The starting design was a nanobody modelled against bacterial adenylate kinase, with all three CDRs and part of its framework resting on the enzyme.

Target sequence: MLTRVVILGLIGAGKGTQAVRVAEERDIVHISTGDMFRAAATAGTELGLRARGYMERGELVPDQVTIDMLLERISEPDAEGGFILDGFPRTGGQAEALERALAERGLGVDVVTRIEVPQEVLLDRIAKRADLEGRTDDRPEVAAERLRVQRTGIEDVARFYGARGVLVVVDGVGSVDEVAARLSEALDRVSPRVETA

Starting nanobody: QLQLVESGGGLVQPGGSLRLSCEASGFIFRYSSMGWYRQAPGKQRELVAYIHTSRRTDYADSVKGRFTISRDNAKNTVYLQMNSLRPEDTAIYYCAKDRDDDGDDGGLYWGKGTPVTVSS

Predicted structure:
Amino acid sequence: MLTRVVILGLIGAGKGTQAVRVAEERDIVHISTGDMFRAAATAGTELGLRARGYMERGELVPDQVTIDMLLERISEPDAEGGFILDGFPRTGGQAEALERALAERGLGVDVVTRIEVPQEVLLDRIAKRADLEGRTDDRPEVAAERLRVQRTGIEDVARFYGARGVLVVVDGVGSVDEVAARLSEALDRVSPRVETA
Amino acid sequence: QLQLVESGGGLVQPGGSLRLSCEASGFIFRYSSMGWYRQAPGKQRELVAYIHTSRRTDYADSVKGRFTISRDNAKNTVYLQMNSLRPEDTAIYYCAKDRDDDGDDGGLYWGKGTPVTVSS
């Protein structure tokens, strides 16, 4: 039974919307990077306060702290049926550390889905988003550099999980419904849903 | 076309209550996590409360037990019920939409804000 999913995609790929849909369709919980940090910061635990300290200082939260927060989050009752991770891991090192931490608990990532969108399509979507949402993170040279950095990290994550035989690549060009259908079909090929008669 | 419109702010005495509302449009509301942030004069904007698409909620320590965030997906509206208000709750309160694409660049969207003043 495949219940532990990681979703990969560059900014503009629609990763978050698709992650929520997968979570609903498969009755698993959607866990985003932002969700993990907000939950940890408000939990009042020593780990949550440490994470909040980094964020308040404008520092990146160390990978092991992020993994520890994830491990706490997936131990909650609502995650017992599985989860889909959105926004972590973003590098090969993070993927290795996550897999090692999960293995210590007899767990592992069952499938990694990569939503692929050509760079020219991503840049077009980001430019249209700038017209609707504002411009601080949308200048073309900033967007292109962010995509380049993200792509390097995502390629390393994909290589790590591809070597483990759990990577599925999905064409992310099209409407939300079209991409969702492709994603659902791809996930079914790797982990068919249990039918009830 | 994305819009977040806050209402319900005002002047209130310590110990009083207010209910903030945020009507959202221009996106698929039920697929977005929503939050309330506040900014007091001379301070940085801070998270007050957050509600996930699963309806899981998180609160800042300073408001736990006094504030309740909720959402009505049929009305595309997120609420903040603020009870037992204190002078330190005085701030402009902003509705926020968390980003749909989870990169480090943030697609965080803000409303115009609604002022809340707690004064004796």

The structures were predicted, and every effect on binding was judged from a model's assessment of the interface, not measured. Numbering runs sequentially along each chain, not by an antibody scheme.

In CDR1, Y31 lay against T17, V20 and R21 of a target helix, and R30 paired with target E24. CDR2 ran from the target strand at H30 across the helix bearing D35, R38, A39 and T42, while its R56 reached target R73 and E76. The aspartate-rich CDR3 met target R38 and R146 and the target backbone around G12 to G16.

## Round 1: position 58

The CDR2 edit D58->A ranked better and became the working design. The aspartate had rested against target A39 and T42, hydrogen bonding to the threonine, whereas alanine kept only the A39 contact. A carboxylate is costly to strip of water, so a methyl group may have suited this small nonpolar patch even at the price of a hydrogen bond.

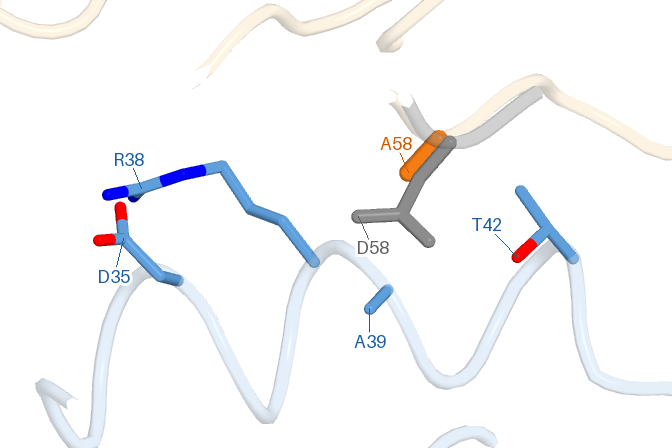
D58->A beside target D35, R38, A39 and T42, with the old side chain gray, the new one orange and target residues blue. Here and below, any dashes link polar atoms that lie close in one sampled model; a bond that most other predictions lack is treated as absent in the text.

## Round 2: position 56

R56->Y, also in CDR2, was a large predicted loss and was dropped. The arginine had formed a salt bridge with target E76 while lying against the similarly charged target R73. With tyrosine, the nanobody could not be placed reliably, leaving no new contacts to read. The salt bridge may have helped to locate CDR2 as the loop then stood.

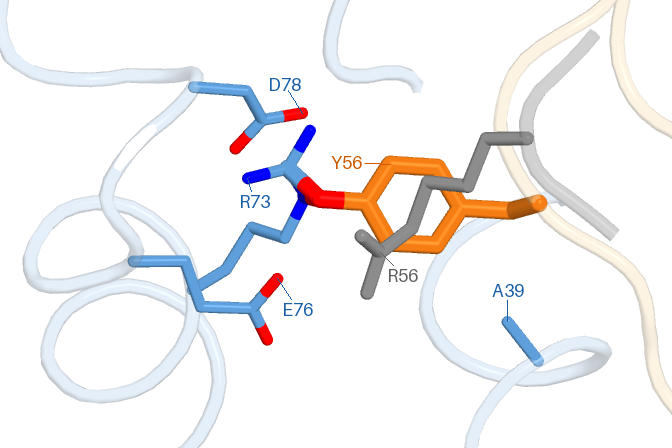
R56->Y with target A39, R73, E76 and D78.

## Round 3: positions 105 and 109

Together, D105->Q and Y109->R in CDR3 ranked worse, so the working design stood. D105 had by then only grazed target R146, and the glutamine settled against target F37. R109 kept the tyrosine's contact with target E133 and added a hydrogen bond to its backbone. The nanobody shifted and picked up other contacts, including a salt bridge from its D101 to target R129. These apparent gains did not explain the loss.

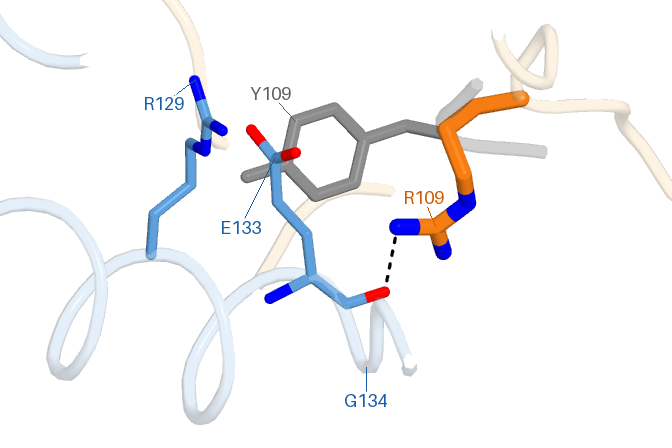
Y109->R with target R129, E133 and G134.

## Round 4: positions 107 and 109

The CDR3 pair G107->S and Y109->S gave a predicted gain and was carried forward. Where glycine had hardly reached R135 in a target loop, S107 hydrogen bonded to it, while S109 gave up most of the tyrosine's contact with target E133. Binder Y50 lost its hydrogen bond to target R38, and binder R99 its salt bridge to target D137. The new bond, or a less flexible loop, may have outweighed these losses, but neither edit was tested alone.

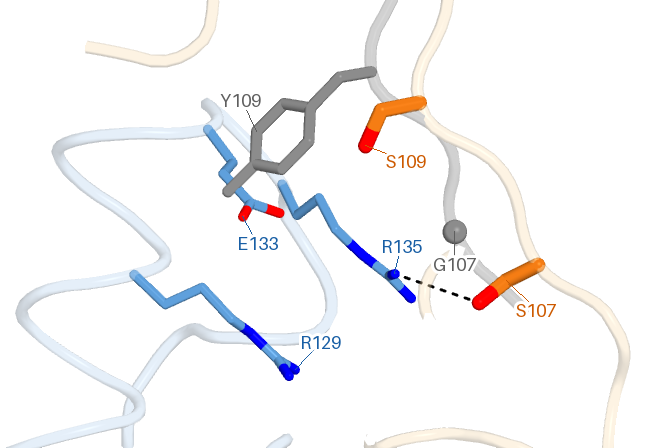
G107->S and Y109->S with target R129, E133 and R135.

## Round 5: positions 56 and 98

Combining R56->Y with the CDR3 edit D98->F ranked far worse, and neither was kept. R56 had been bridging to target E76 and D78, and D98 had paired with target R38, though close to the like charge of target D35. The variant had no dependable placement, perhaps because nothing in this setting made up for the lost salt bridges.

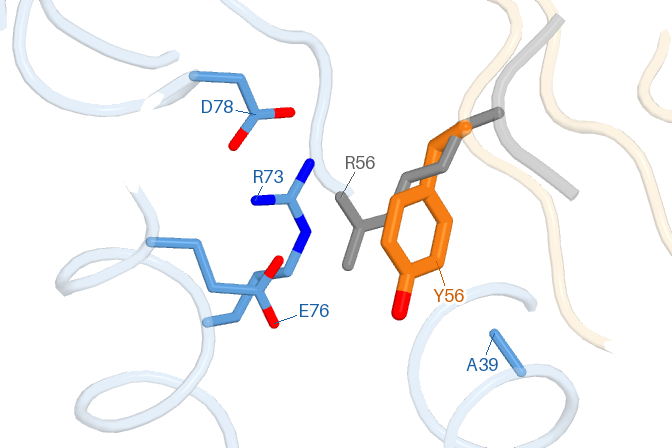
R56->Y among target A39, R73, E76 and D78.

## Round 6: positions 56, 100, 106 and 107

R56->N, with D100->Q, G106->A and S107->T in CDR3, was computed to be strongly unfavorable and was discarded. Beforehand, D100 had just brushed target K15 and G16, the G106 backbone had hydrogen bonded to target R38, and S107 had bonded to target R135. The new arrangement was too uncertain to interpret. Losing the R56 salt bridges was again a plausible cause, although any of the CDR3 edits could have contributed.

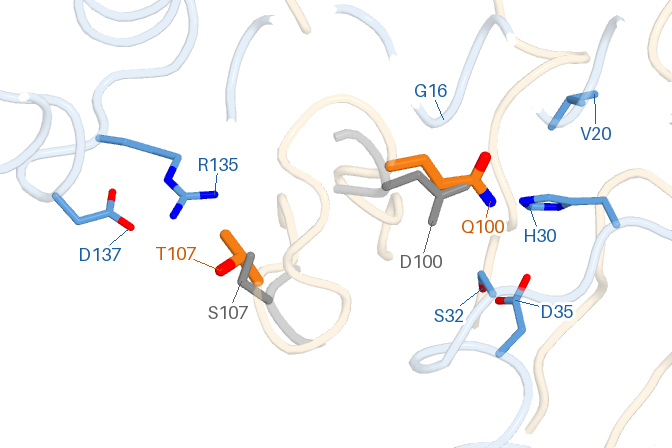
D100->Q and S107->T with target residues including G16, D35, R135 and D137.

## Round 7: positions 30 and 53

R30->Y in CDR1 and T53->M in CDR2 brought a large predicted loss, leaving the working design unchanged. The edits removed the charge that paired with target E24 and put a longer side chain where threonine had fitted against target V20. No convincing binding mode emerged, so crowding along that helix was only a guess.

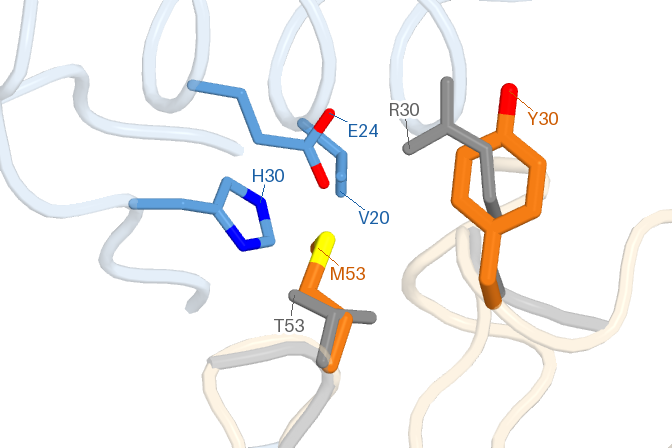
R30->Y and T53->M, laid onto the earlier design's pose, with target V20, E24 and H30.

## Round 8: positions 28, 52, 56 and 98

I28->T in CDR1 and H52->T in CDR2, together with R56->Y and D98->F, ranked better, and all four entered the working design. H52 had hydrogen bonded to target H30 and D35, whereas the smaller threonine simply leaned on D35. The nanobody shifted, with Y56 lying against target A39, R73 and E76 and hydrogen bonding to E76. F98 traded the salt bridge with target R38 for packing against it, and removed a negative charge near target D35. Binder T53 and Y50 gained hydrogen bonds to target H30 and R38, respectively.

The same two aromatics had fared very badly in round 5, so the difference lay in the added threonines. Position 28 made no consistent target contact before or after. My reading is that shrinking residue 52 let the nanobody settle where the rings could fit, though an indirect effect of T28 cannot be excluded.

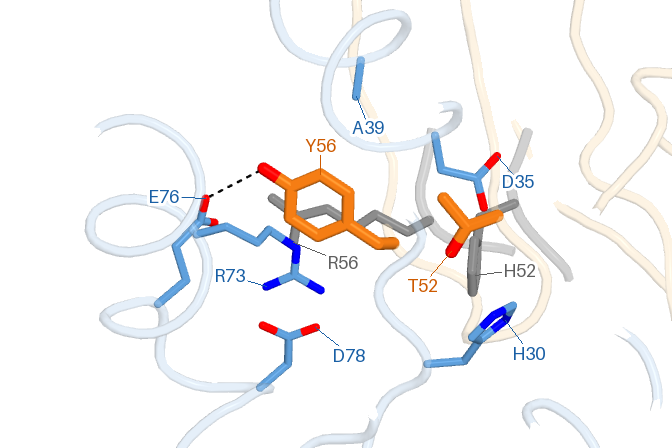
R56->Y and H52->T with target H30, D35, A39, R73, E76 and D78.

## Round 9: positions 31 and 102 to 104

Y31->Q in CDR1, with D102->G, G103->N and D104->A in CDR3, was computed to be unfavorable and was not retained. Q31 still met target T17 and V20 but lost R21. G102 gave up the contact with target I11 and a backbone hydrogen bond to target R90, and A104 lost the salt bridges to target R135 and R146. N103 gained a hydrogen bond to target Q150 where glycine had made only glancing contacts, apparently too little to compensate.

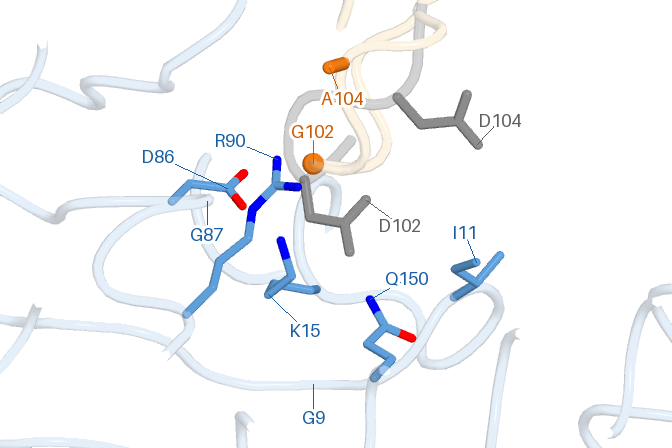
D102->G and D104->A with target residues including I11, K15, G87, R90 and Q150.

## Round 10: positions 50 and 108

Y50->L in CDR2 and L108->P in CDR3 produced a predicted gain and were adopted. Leucine kept the tyrosine's packing against target R38 and A39 but gave up its hydrogen bonds to target D35 and R38. Position 108 had no lasting contact with the target in either form. Binder R99 also lost its contact with the like-charged target R129. A compact hydrophobe may have been enough at 50, and proline may have stiffened CDR3, but their effects were not separated.

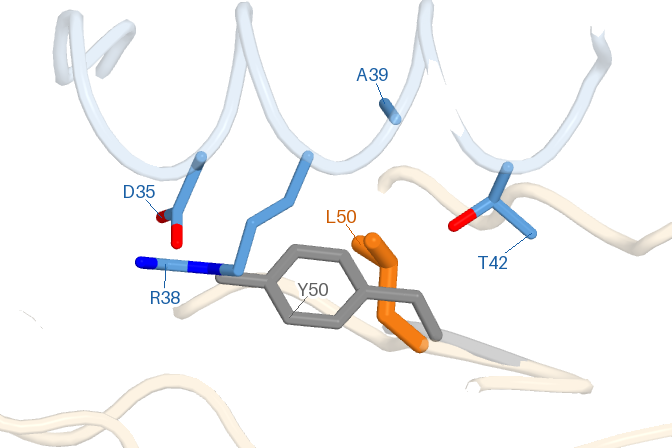
Y50->L with target D35, R38, A39 and T42.

## Round 11: position 102

D102->T left the ranking about level, and the aspartate stayed. This CDR3 residue exchanged contact with target I11 for contact with target G87, and the unchanged outcome suggested that its charge mattered little here.

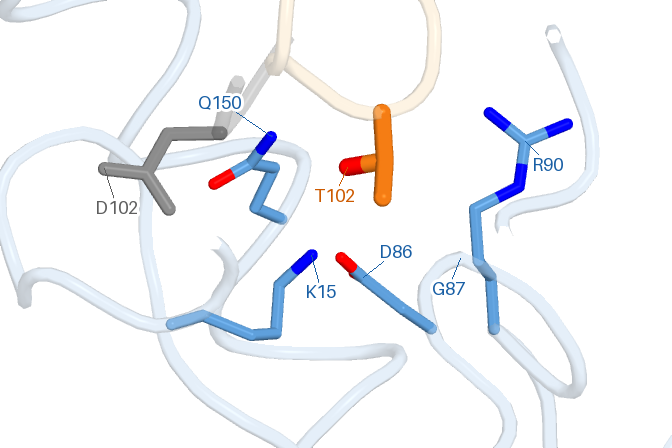
D102->T, with the old binder laid onto the new pose, beside target K15, D86, G87, R90 and Q150.

## Round 12: positions 30 and 56

R30->E and Y56->E ranked far worse and were rejected. R30 had paired with target E24 despite the nearby target R21, while glutamate merely skimmed target V20. E56 formed a salt bridge with target R73, but it sat near the negative target D78 and lacked the ring's packing and its bond to target E76. Binder S54 also lost its hold on target V29 and H30. Both sites mix positive and negative residues, which probably made an acid a poor trade.

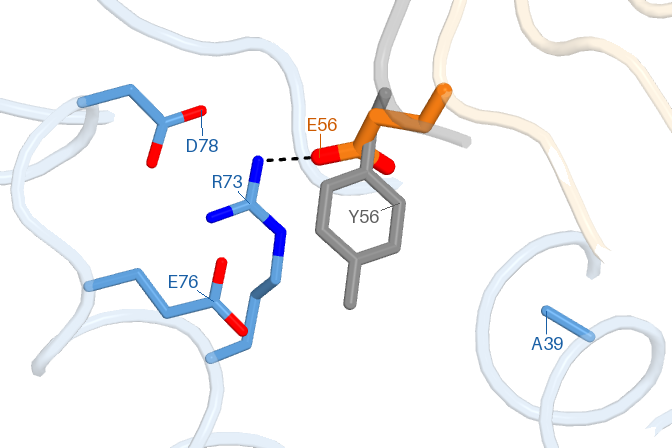
Y56->E with target A39, R73, E76 and D78.

## Round 13: position 52

On its own, T52->L was a predicted loss, so threonine remained. Leucine touched target D35 just as threonine had, but binder S54 lost its contact with target V29 and its hydrogen bond to the target H30 backbone. The extra bulk may have propped CDR2 away from that strand, consistent with the earlier gain when histidine was among the residues replaced.

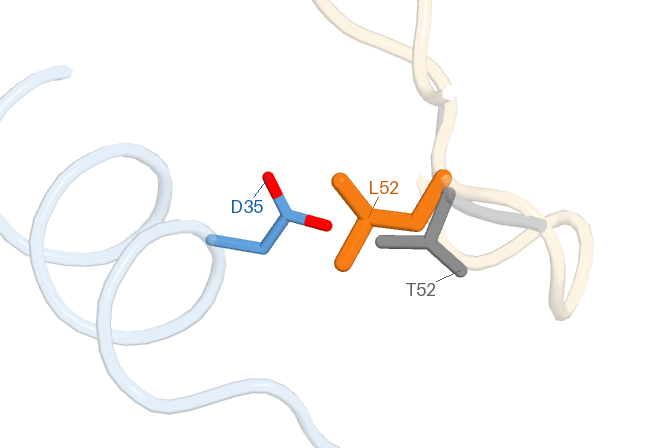
T52->L beside target D35.

## Round 14: positions 53 and 56

The CDR2 edits T53->V and Y56->N ranked worse and were set aside. Valine, similar in shape to threonine, lay against target V20 and H30 but had no hydroxyl to bond to the histidine. N56 hydrogen bonded to target D78 in place of the tyrosine's contacts with target R73 and E76. Binder S54 lost touch with target V29. A looser CDR2 seemed to outweigh a new salt bridge from binder D102 to target R135.

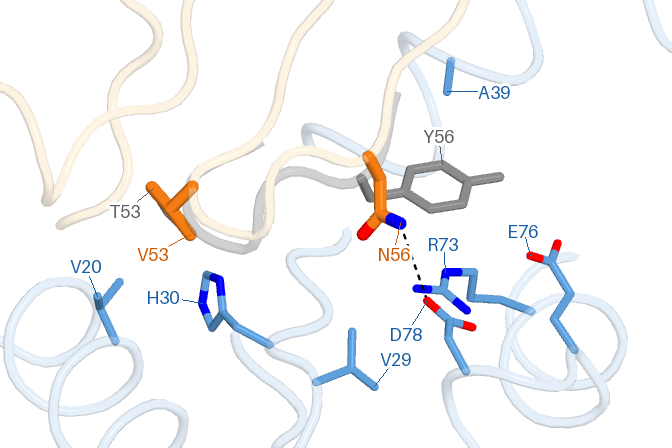
T53->V and Y56->N with target residues including V20, H30, R73, E76 and D78.

## Round 15: positions 30 and 104

R30->N in CDR1 and D104->N in CDR3 made little predicted difference and were not carried forward. Their salt bridges, to target E24 and R90 respectively, gave way to faint contacts with target V20 and R90. Neither bridge appeared essential, and at position 30 relief from the repulsion of target R21 may have offset the loss. Losing the E24 pairing was therefore unlikely to explain rounds 7 and 12 by itself.

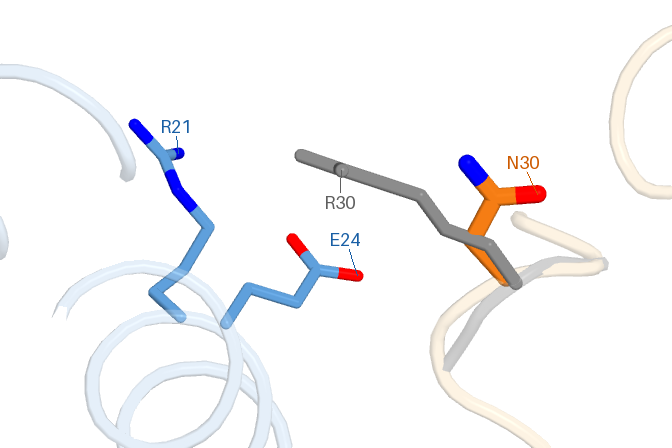
R30->N with target R21 and E24.

## Round 16: positions 31 and 54

Y31->R in CDR1 with S54->E in CDR2 was computed to be highly unfavorable, and the working design was kept. Of the tyrosine's target partners T17, V20 and R21, arginine retained only T17. E54 lay against target V29 and H30 without serine's hydrogen bond to the backbone, and binder T53 lost its bond to target H30 too. Charged side chains probably suited these close-fitting spots poorly, although the share of each edit was unknown.

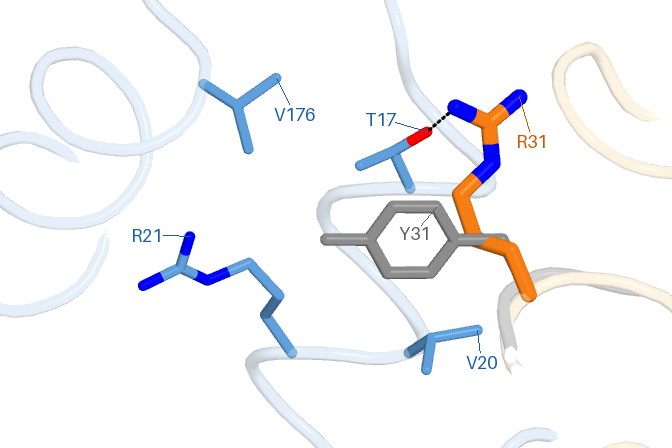
Y31->R with target T17, V20, R21 and V176.

## What the target favors

The best design came from round 10 and ranked far better than the start, with a confidently predicted interface. It carried I28->T, Y50->L, H52->T, R56->Y, D58->A, D98->F, G107->S, L108->P and Y109->S.

Final nanobody: QLQLVESGGGLVQPGGSLRLSCEASGFTFRYSSMGWYRQAPGKQRELVALITTSRYTAYADSVKGRFTISRDNAKNTVYLQMNSLRPEDTAIYYCAKFRDDDGDDGSPSWGKGTPVTVSS

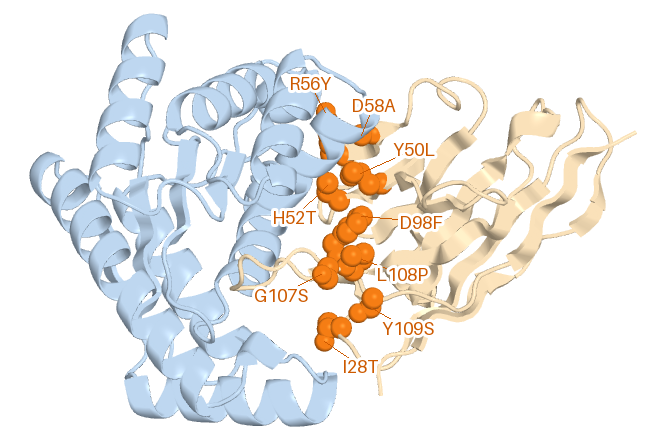
The final complex, with the target pale blue, the binder pale orange and side chains that differ from the start as orange spheres.

The predictions favored a close-fitting CDR2 with small hydroxyl residues: T52 against target D35, and T53 and S54 hydrogen bonding to target H30. Nonpolar L50, A58 and F98 covered target R38 and A39, while binder D100 supplied a countercharge for R38. Tyrosines suited the flanks, with Y31 across target T17, V20 and R21, and Y56 against target R73 and E76. Of these preferences, only alanine over aspartate at 58 and threonine over leucine at 52 were isolated by single edits, and Y56 was favorable only in the company of T28, T52 and F98.

The charges at binder positions 30, 102 and 104 looked negotiable. The predictions argued against bulk at 52, and against combinations that replaced Y31, removed the hydroxyl at 53 or 54, or put asparagine or glutamate at 56. Above all, they favored keeping CDR2 seated on the target strand at V29 and H30 over gaining a salt bridge elsewhere.